# Fitting a minibinder to a ubiquinol-cytochrome c chaperone domain

A lone tyrosine stands out in this helical site, surrounded by small hydrophobic side chains and many charged ones. It belongs to our target, a ubiquinol-cytochrome c chaperone domain-containing protein from Pleomorphomonas. All the structures and binding outcomes here are computational predictions, not laboratory measurements.

Target sequence, possibly one domain of the protein: MVFGLFRQKASARVAPLYEGLMRASRQPAFYAGLGVADSVEGRLEMLMLHVGLAVHRLSREAAGRETARHLSEVFIDDMERSLREIGYDDSGLKRRLKKVVGAFYGRAEATAAALGSDRPAALADTLARNIYGGAADPRHVACLADYVRGFARRLDDTSVDELVAGALPSLMPSSIPAGEPAIPDLEP

Starting binder, a 67-residue miniprotein: MKDPSSSYYAKVLMEFYEIIYFGLNKSEAQKVINKIKKEAKKFKDDPEVQEVVKEQVKKIEEYMKKL

Predicted complex (target, then binder):
């Protein structure tokens, strides 16, 4: 996949931001420690989560809306390229793109709504459904929810100008507290 | 690597979401519809593009009735 990072085009302005979001989504702790599926599907869900958070942050200010649009386009262009490399013909590609675009905006809206909700469980419920497919360890979901809240707060604390320049905040997911099993205790 | 037809197809799908996500007003949404219809002429022989254009324009028009 040759994308953004290796290109010197008019859209190069969002490439550092997109690459940073991609790196953030690939942090091993999500997969090894928080039970996110280490599969094409799970990695795509995490990428959509991170890009969606950035698009939401940028879109709340008029100065960030063009960058939010370009970031969404870069993500979709990356998906189109990946599908083409797999070998989808034109009709199969269009059908798959329709699903990807719908999933991206649907998840971005659901996560943004959950972050803005006064119901404490809203984000955990959204993540359990979207990231884990429903059957998830509540402690993994809680840790991921804490990460998402923290990342969203750091995005809020970063100016639009800094984000446009690619100054993506860094955050690592928390581990499950020591001394408590992630899986139900088994009797000796 | 980009195919103009598939790239435009994806762009049309994104236009409705951008309207609702960024809260465009009726006048702005109508400009998006006009742009979509104008550009769709370049793909008049692509039935999948023509169908998605019809679908998305209809969705935008239904959204505009609520504004």
């Amino acid at each position: 996949m040759v994308f953004g990072l290796f290109r010197q085009k008019a859209s190069a302005r969002v490439a550092p931001l997109y690459e940073g979001l991609m790196r953030a989504s690939r942090q091993p702790a999500f997969y090894a420690g928080l039970g996110v599926a280490d599969s094409v599907e799970g990695r795509l869900e995490m990428l959509m989560l991170h890009v969606g958070l950035a698009v939401h942050r940028l879109s709340r200010e008029a100065a960030g809306r063009e960058t939010a649009r370009h970031l969404s386009e870069v993500f979709i262009d990356d998906m189109e390229r990946s599908l083409r490399e797999i070998g989808y013909d034109d009709s199969g590609l269009k059908r798959r793109l329709k699903k990807v675009v719908g999933a991206f905006y649907g998840r971005a809206e659901a996560t943004a709504a959950a972050l803005g909700s006064d119901r404490p469980a809203a984000l955990a419920d959204t993540l359990a459904r979207n990231i884990y497919g429903g059957a998830a360890d509540p402690r993994h979901v809680a840790c991921l929810a804490d990460y998402v809240r923290g990342f969203a707060r750091r995005l809020d604390d970063t100016s639009v100008d800094e984000l446009v320049a690619g100054a993506l905040p860094s955050l690592m997911p928390s581990s499950i507290p020591a001394g408590e099993p992630a899986i139900p205790d088994l009797e000796p | 690597m980009k195919d103009p037809s598939s790239s435009y197809y994806a762009k049309v799908l994104m236009e409705f979401y951008e309207i609702i996500y960024f809260g465009l007003n009726k006048s702005e949404a109508q400009k998006v519809i006009n742009k979509i219809k104008k550009e769709a002429k370049k793909f008049k022989d692509d039935p999948e593009v023509q169908e998605v254009v019809k679908e998305q324009v209809k969705k935008i028009e239904e959204y505009m009735k609520k504004l």

The binder lays helix 1 across the site, while helix 3 and a loop offer acidic side chains to the target's Lys94 and Lys98. Each step edits the binder and is compared with the running best, initially this starting design.

## Step 1

What happens with S7E and L13A in helix 1?

Result: The variant scores far below the running best, with no reliable pose. Binder Ser7 had hydrogen-bonded to target Glu80, and Leu13 had packed against target Lys98 and Val101. Glutamate may repel Glu80 and alanine may leave a gap, but the effects cannot be separated.

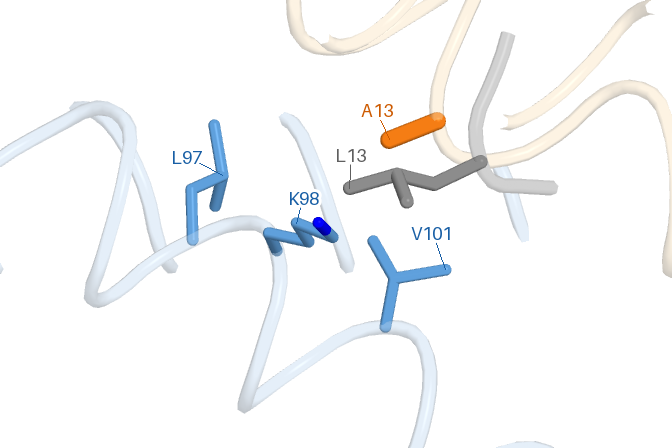
L13A beside target Leu97, Lys98 and Val101, with the old side chain gray, the new one orange and target residues blue. The close-ups each come from a single predicted structure, whose polar contacts are dashed; a bond that most other predictions lack is treated as absent in the text.

## Step 2

How does Y21N in helix 1 fare with E55W in helix 3?

Result: This is a much poorer predicted binder, and its placement is uncertain. Asparagine offers less surface than the Tyr21 ring that lay against target Val55, His56 and Ser59. Tryptophan cannot make Glu55's salt bridge to target Lys98.

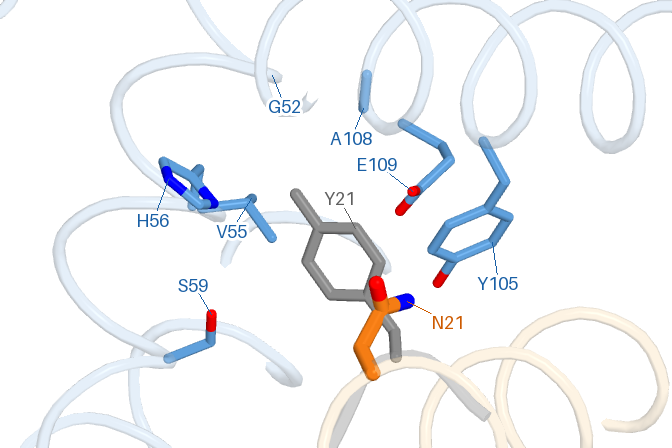
Y21N, overlaid on the earlier pose, near target Val55, His56 and Ser59.

## Step 3

What about Y9M, E18I and Y21Q, all in helix 1?

Result: The design falls far below the running best and finds no convincing pose. Binder Tyr9 had rested on target Lys94, and Glu18 on target Arg69, close to the like-charged Glu73. Any relief from removing that charge may be outweighed by losing the rings at 9 and 21.

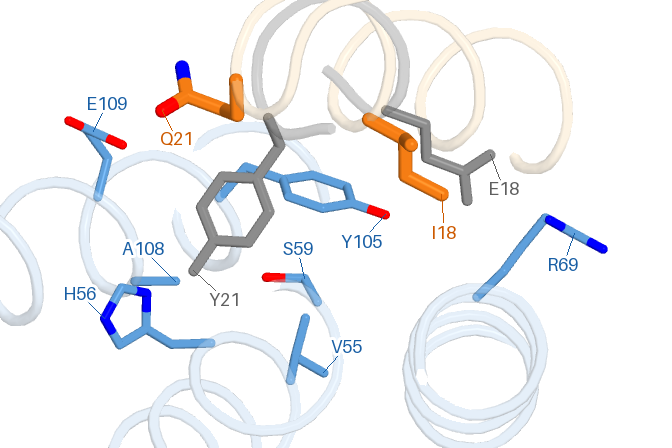
Y21Q and E18I, overlaid on the earlier pose, near target Val55, His56 and Arg69.

## Step 4

Where does Y17H in helix 1, with L24Y in the following loop, take us?

Result: It scores above the starting design and becomes the running best. Binder Tyr17 had covered target Val101, Gly102 and Tyr105; the smaller histidine keeps only Tyr105. Leu24 had no consistent partner, whereas Tyr24 hydrogen-bonds to target Arg69. Binder Ser6 also gains hydrogen bonds to target Glu80 and Arg84, while Met1 loses its backbone bond to Arg84. The new polar contacts may help, though neither edit is tested alone.

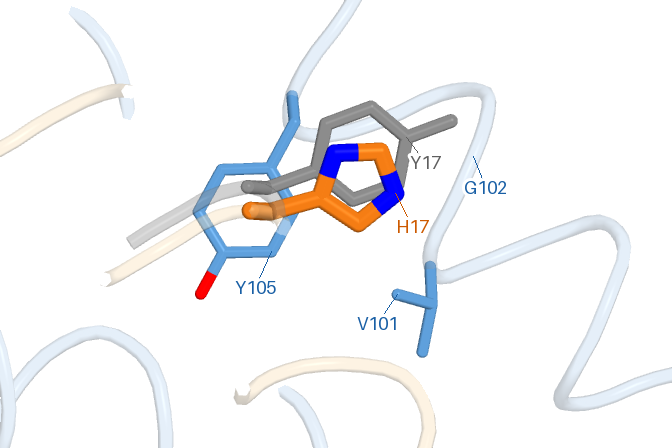
Y17H beside target Val101, Gly102 and Tyr105.

## Step 5

What follows from S6V, Y9F and L13T along helix 1?

Result: We get a better predicted binder and carry all three edits forward. Val6 gives up serine's hydrogen bonds and packs against target Glu80, Asp90, Leu93 and Lys94. Phe9 stays on target Lys94, and Thr13, like leucine before it, rests on Lys98. Valine plausibly suits Leu93 and the carbon stretch of Lys94, but the credit belongs to the set.

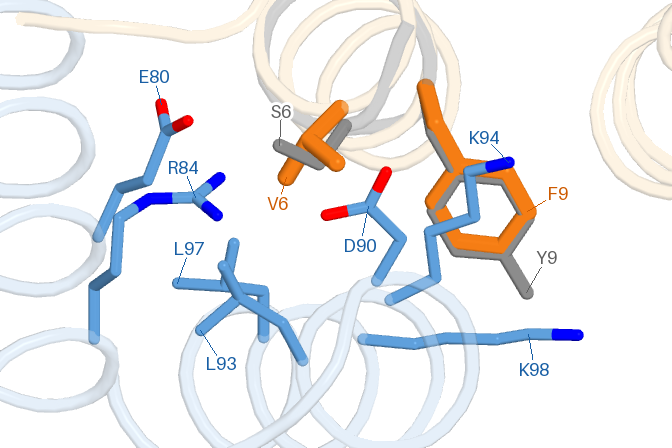
S6V and Y9F near target Glu80, Asp90, Leu93 and Lys94.

## Step 6

How does the target take F9D in helix 1, with E48Y and E55D in helix 3?

Result: The variant scores far below the running best. Asp9 leaves target Lys94 for a salt bridge with Lys98. Tyr48 still touches Lys94 and hydrogen-bonds to Lys98, but lacks Glu48's salt bridge to Lys94 and hydrogen bond to target Ser91. The shorter Asp55 loses Lys98. The new pairings apparently cannot replace the old.

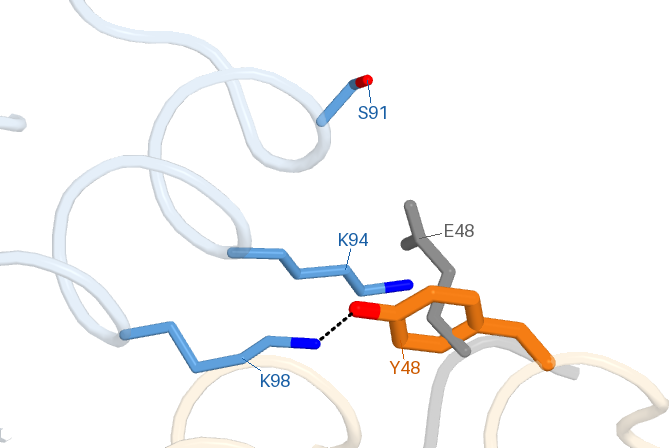
E48Y among target Ser91, Lys94 and Lys98.

## Step 7

What do F9L and E18A do?

Result: Predicted binding is far weaker. Leu9 still packs on target Lys94, but Ala18 only grazes target Tyr105. In the running best, Glu18 forms a salt bridge with target Arg69 and a hydrogen bond with Tyr105. Losing these may matter, although the ring at 9 disappears too.

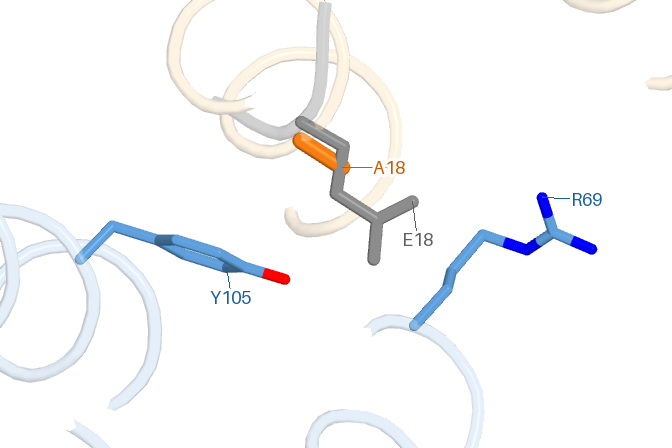
E18A beside target Arg69 and Tyr105.

## Step 8

Which way do P4D, A10T and M14V in helix 1 move the design?

Result: It scores above the running best and takes its place. Position 4 has no lasting contact before or after. Ala10 had packed on target Leu97; Thr10 brushes Ile76, Glu80, Leu97 and Val101. Met14 had spanned target Ser72, Glu73, Ile76, Val101 and Tyr105, while Val14 keeps just the hydrophobic Ile76 and Val101.

The pose shifts, bringing binder Thr13 and His17 onto Val101, and Tyr21 now lies against target Val55, Tyr105, Ala108 and Glu109. A compact valine may let the helix settle differently, though the three edits are not separated.

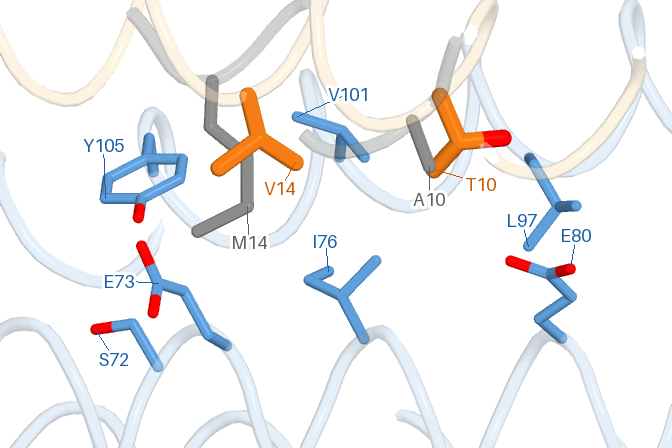
M14V and A10T near target Ile76, Leu97, Val101 and Tyr105.

## Step 9

What comes of F22K in helix 1, plus E48I and E55A?

Result: The design lands far below the running best, without a dependable pose. Binder Phe22 had packed against target Val55, Ser59, Ala68 and Arg69, where lysine could meet repulsion from the arginine. The other edits remove helix 3's salt bridges to target Lys94 and Lys98.

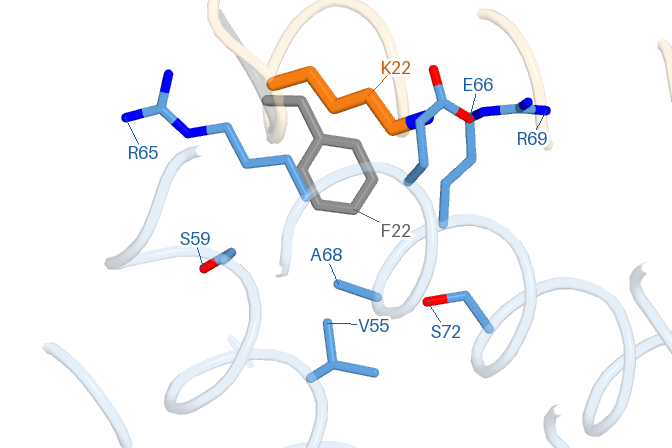
F22K, overlaid on the earlier pose, near target Val55, Ser59, Ala68 and Arg69.

## Step 10

And if we combine V6E, E18Y and F22D?

Result: This is a far poorer predicted binder, with no settled placement. Binder Val6 had nestled among target Arg84, Asp90, Leu93 and Lys94, where glutamate could clash with Asp90's charge. Tyr18 removes the acid beside target Arg69, and Asp22 strips away the ring that covered Val55 and Ala68.

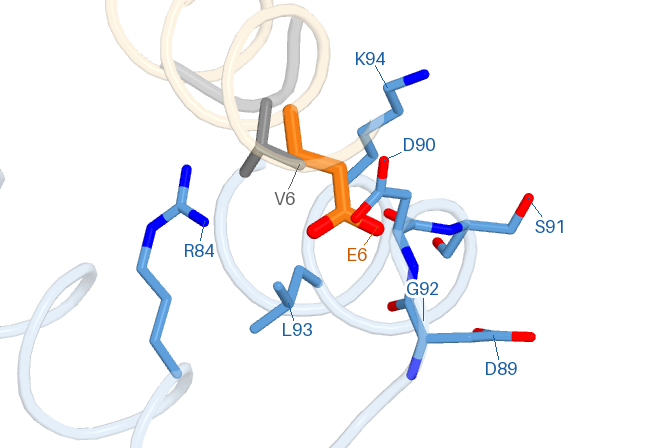
V6E, overlaid on the earlier pose, near target Arg84, Asp90, Leu93 and Lys94.

## Step 11

How do S7N and F9Q compare with the running best?

Result: They score far below it. The pose shifts, and Asn7 touches target Val2 in place of serine's hydrogen bond to Glu80. Phe9 had packed on target Lys94 and Lys98; Gln9 hardly reaches Lys94. Binder Thr13 loses its packing, and Asp46 its salt bridge to Lys94, suggesting that the helix has slipped from its seat.

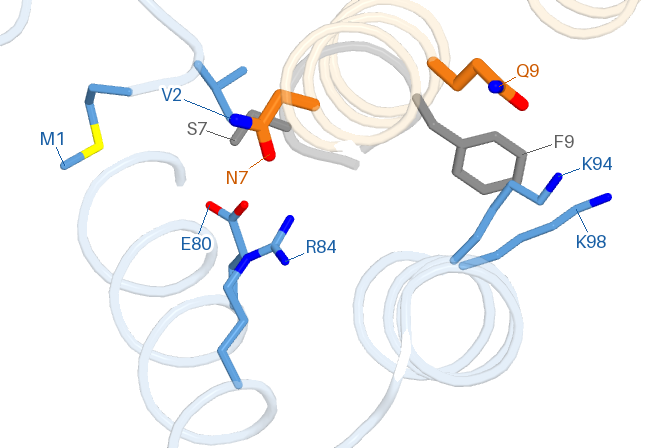
S7N and F9Q with target Val2, Glu80, Lys94 and Lys98.

## Step 12

What is the effect of T10A, Y21W and E48R?

Result: Predicted binding drops sharply, and no trustworthy pose emerges. Ala10 restores the starting residue at a lightly touching position. Tryptophan may be too bulky for Tyr21's place by target Val55 and Tyr105, while Arg48 reverses the charge that paired with target Lys94.

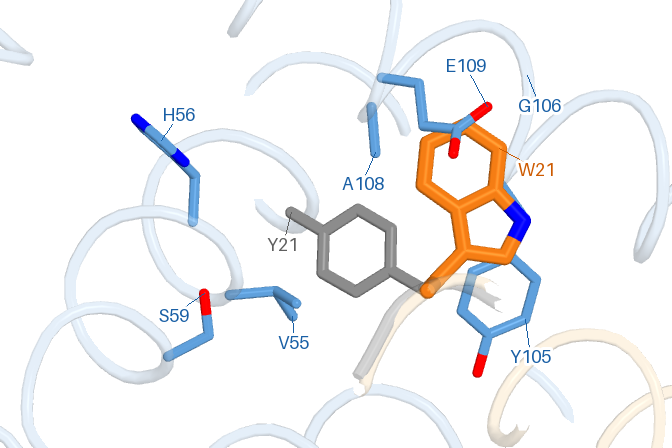
Y21W, overlaid on the earlier pose, near target Val55, Tyr105, Ala108 and Glu109.

## Step 13

Where do we stand after V6I, E18I and, in helix 3, Q56D?

Result: The variant scores far below the running best and cannot be placed with confidence. Ile6 adds a carbon where valine met target Leu93, and Ile18 removes the acid by target Arg69. Binder Gln56 had only skimmed target Lys98. The old contacts do not single out a cause.

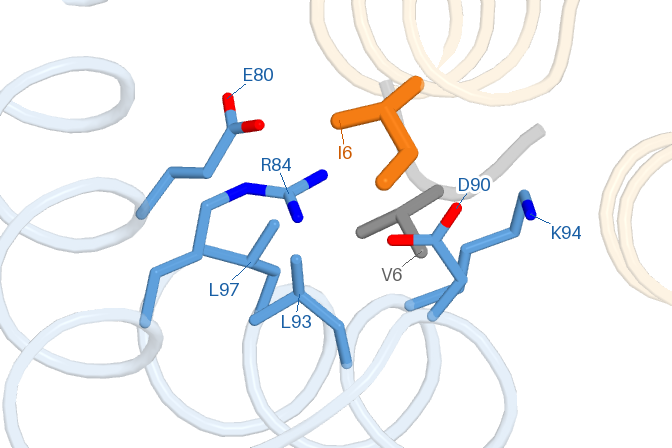
V6I among target Arg84, Asp90, Leu93 and Lys94.

## Step 14

What should we expect from D3L and Y21P in helix 1, with E48L?

Result: A much poorer predicted binder emerges, its pose unresolved. Binder Asp3 had no regular partner. Proline removes Tyr21's ring from target Tyr105 and may distort the helix, and Leu48 can neither hydrogen-bond to target Ser91 nor pair with Lys94's charge.

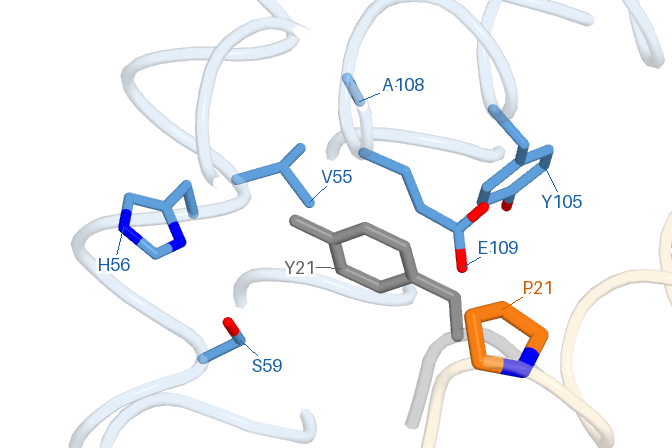
Y21P, overlaid on the earlier pose, near target Val55, Tyr105 and Ala108.

## Step 15

How do S5D, F9Y and E18R play out along helix 1?

Result: Together they score far below the running best. Ser5 had just grazed target Lys94; Asp5 forms a salt bridge with it but sits near target Asp90. Tyr9 keeps phenylalanine's partners. Arg18 pairs with target Glu73 but faces Arg69, exchanging one like-charge neighbour for another. Binder Thr13, Tyr21 and Phe22 each lose some hydrophobic packing, which may outweigh the new salt bridges.

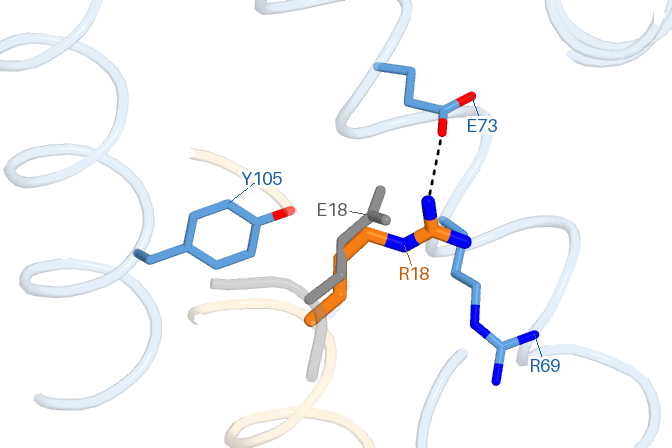
E18R beside target Arg69, Glu73 and Tyr105.

## Step 16

What happens with F9W, E18W and Q56N?

Result: The design is a far poorer predicted binder and has no clear pose. Tryptophan may crowd both Phe9's place on target Lys94 and Lys98 and Glu18's place between Arg69 and Glu73. Asn56 shortens a side chain that scarcely met the target.

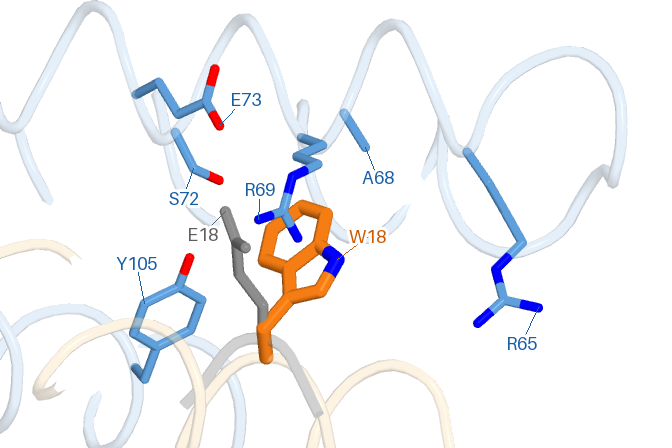
E18W near target Arg69, Glu73 and Tyr105.

## Step 17

How does the interface respond to S7K, Y21E and E55R?

Result: The variant falls far below the running best, with no credible pose. Lys7 might pair with target Glu80, serine's former partner. However, Glu21 replaces a packed ring with an acid near target Glu109, and Arg55 sets a positive charge against Lys98, so repulsion may dominate.

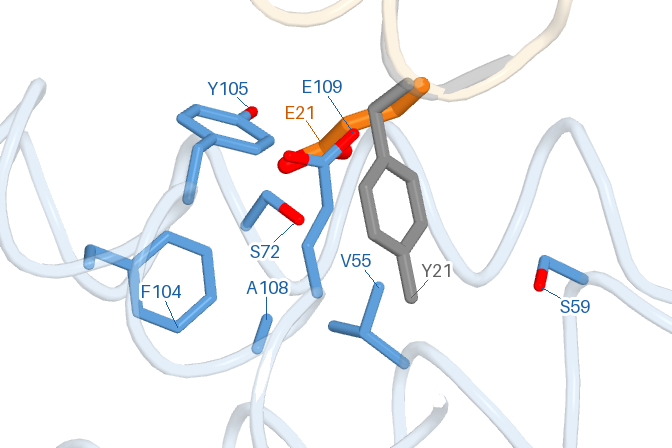
Y21E, overlaid on the earlier pose, near target Val55, Tyr105 and Glu109.

## Step 18

What about V6M, E18Y and Y21M?

Result: Predicted binding is much weaker, and the pose is uncertain. Flexible methionines replace the compact valine against target Leu93 and the ring against target Tyr105, while Tyr18 removes the acid by Arg69. Hydrophobic character alone seems insufficient, though no edit is isolated.

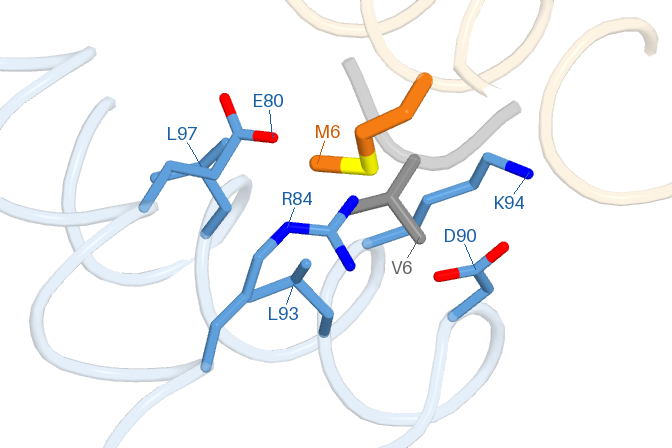
V6M among target Arg84, Asp90, Leu93 and Lys94.

## What the target asks of a binder

The overall best comes from step 8 and carries P4D, S6V, Y9F, A10T, L13T, M14V, Y17H and L24Y. It is a far better predicted binder than the start, with a confidently modelled interface.

Final sequence: MKDDSVSYFTKVTVEFHEIIYFGYNKSEAQKVINKIKKEAKKFKDDPEVQEVVKEQVKKIEEYMKKL

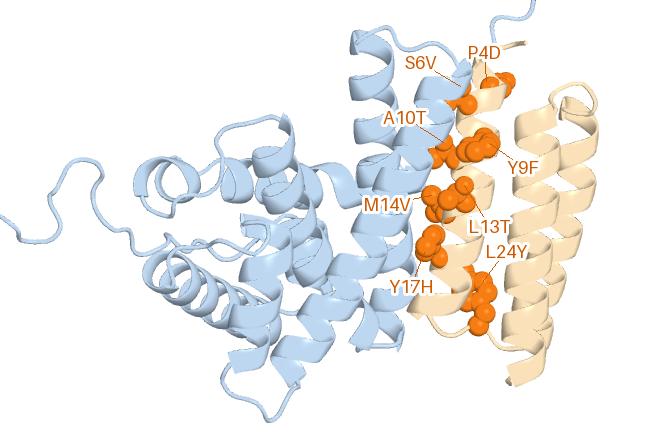
The final complex, with the target pale blue, the binder pale orange and side chains that differ from the start as orange spheres.

Because edits always come in groups, the preferences at single positions are inferences. The predictions favor compact side chains along binder helix 1: Val6 against target Leu93, Ser7 bonded to Glu80, and Thr13 and Val14 around Val101. They favor rings at binder Phe9, over target Lys94 and Lys98, at His17 and Tyr21, against Tyr105, and at Phe22, by Val55 and Ala68.

Among the binder's acids, they favor keeping Asp46 and Glu48 paired with target Lys94, Glu55 with Lys98, and Glu18 beside Arg69 despite nearby Glu73. Every variant that replaces Glu18, Tyr21, Phe22, Glu48 or Glu55 scores far lower. The predictions therefore argue against removing or reversing those charges, swapping the packed rings for small, charged or bulkier residues, and adding salt bridges at the expense of existing packing.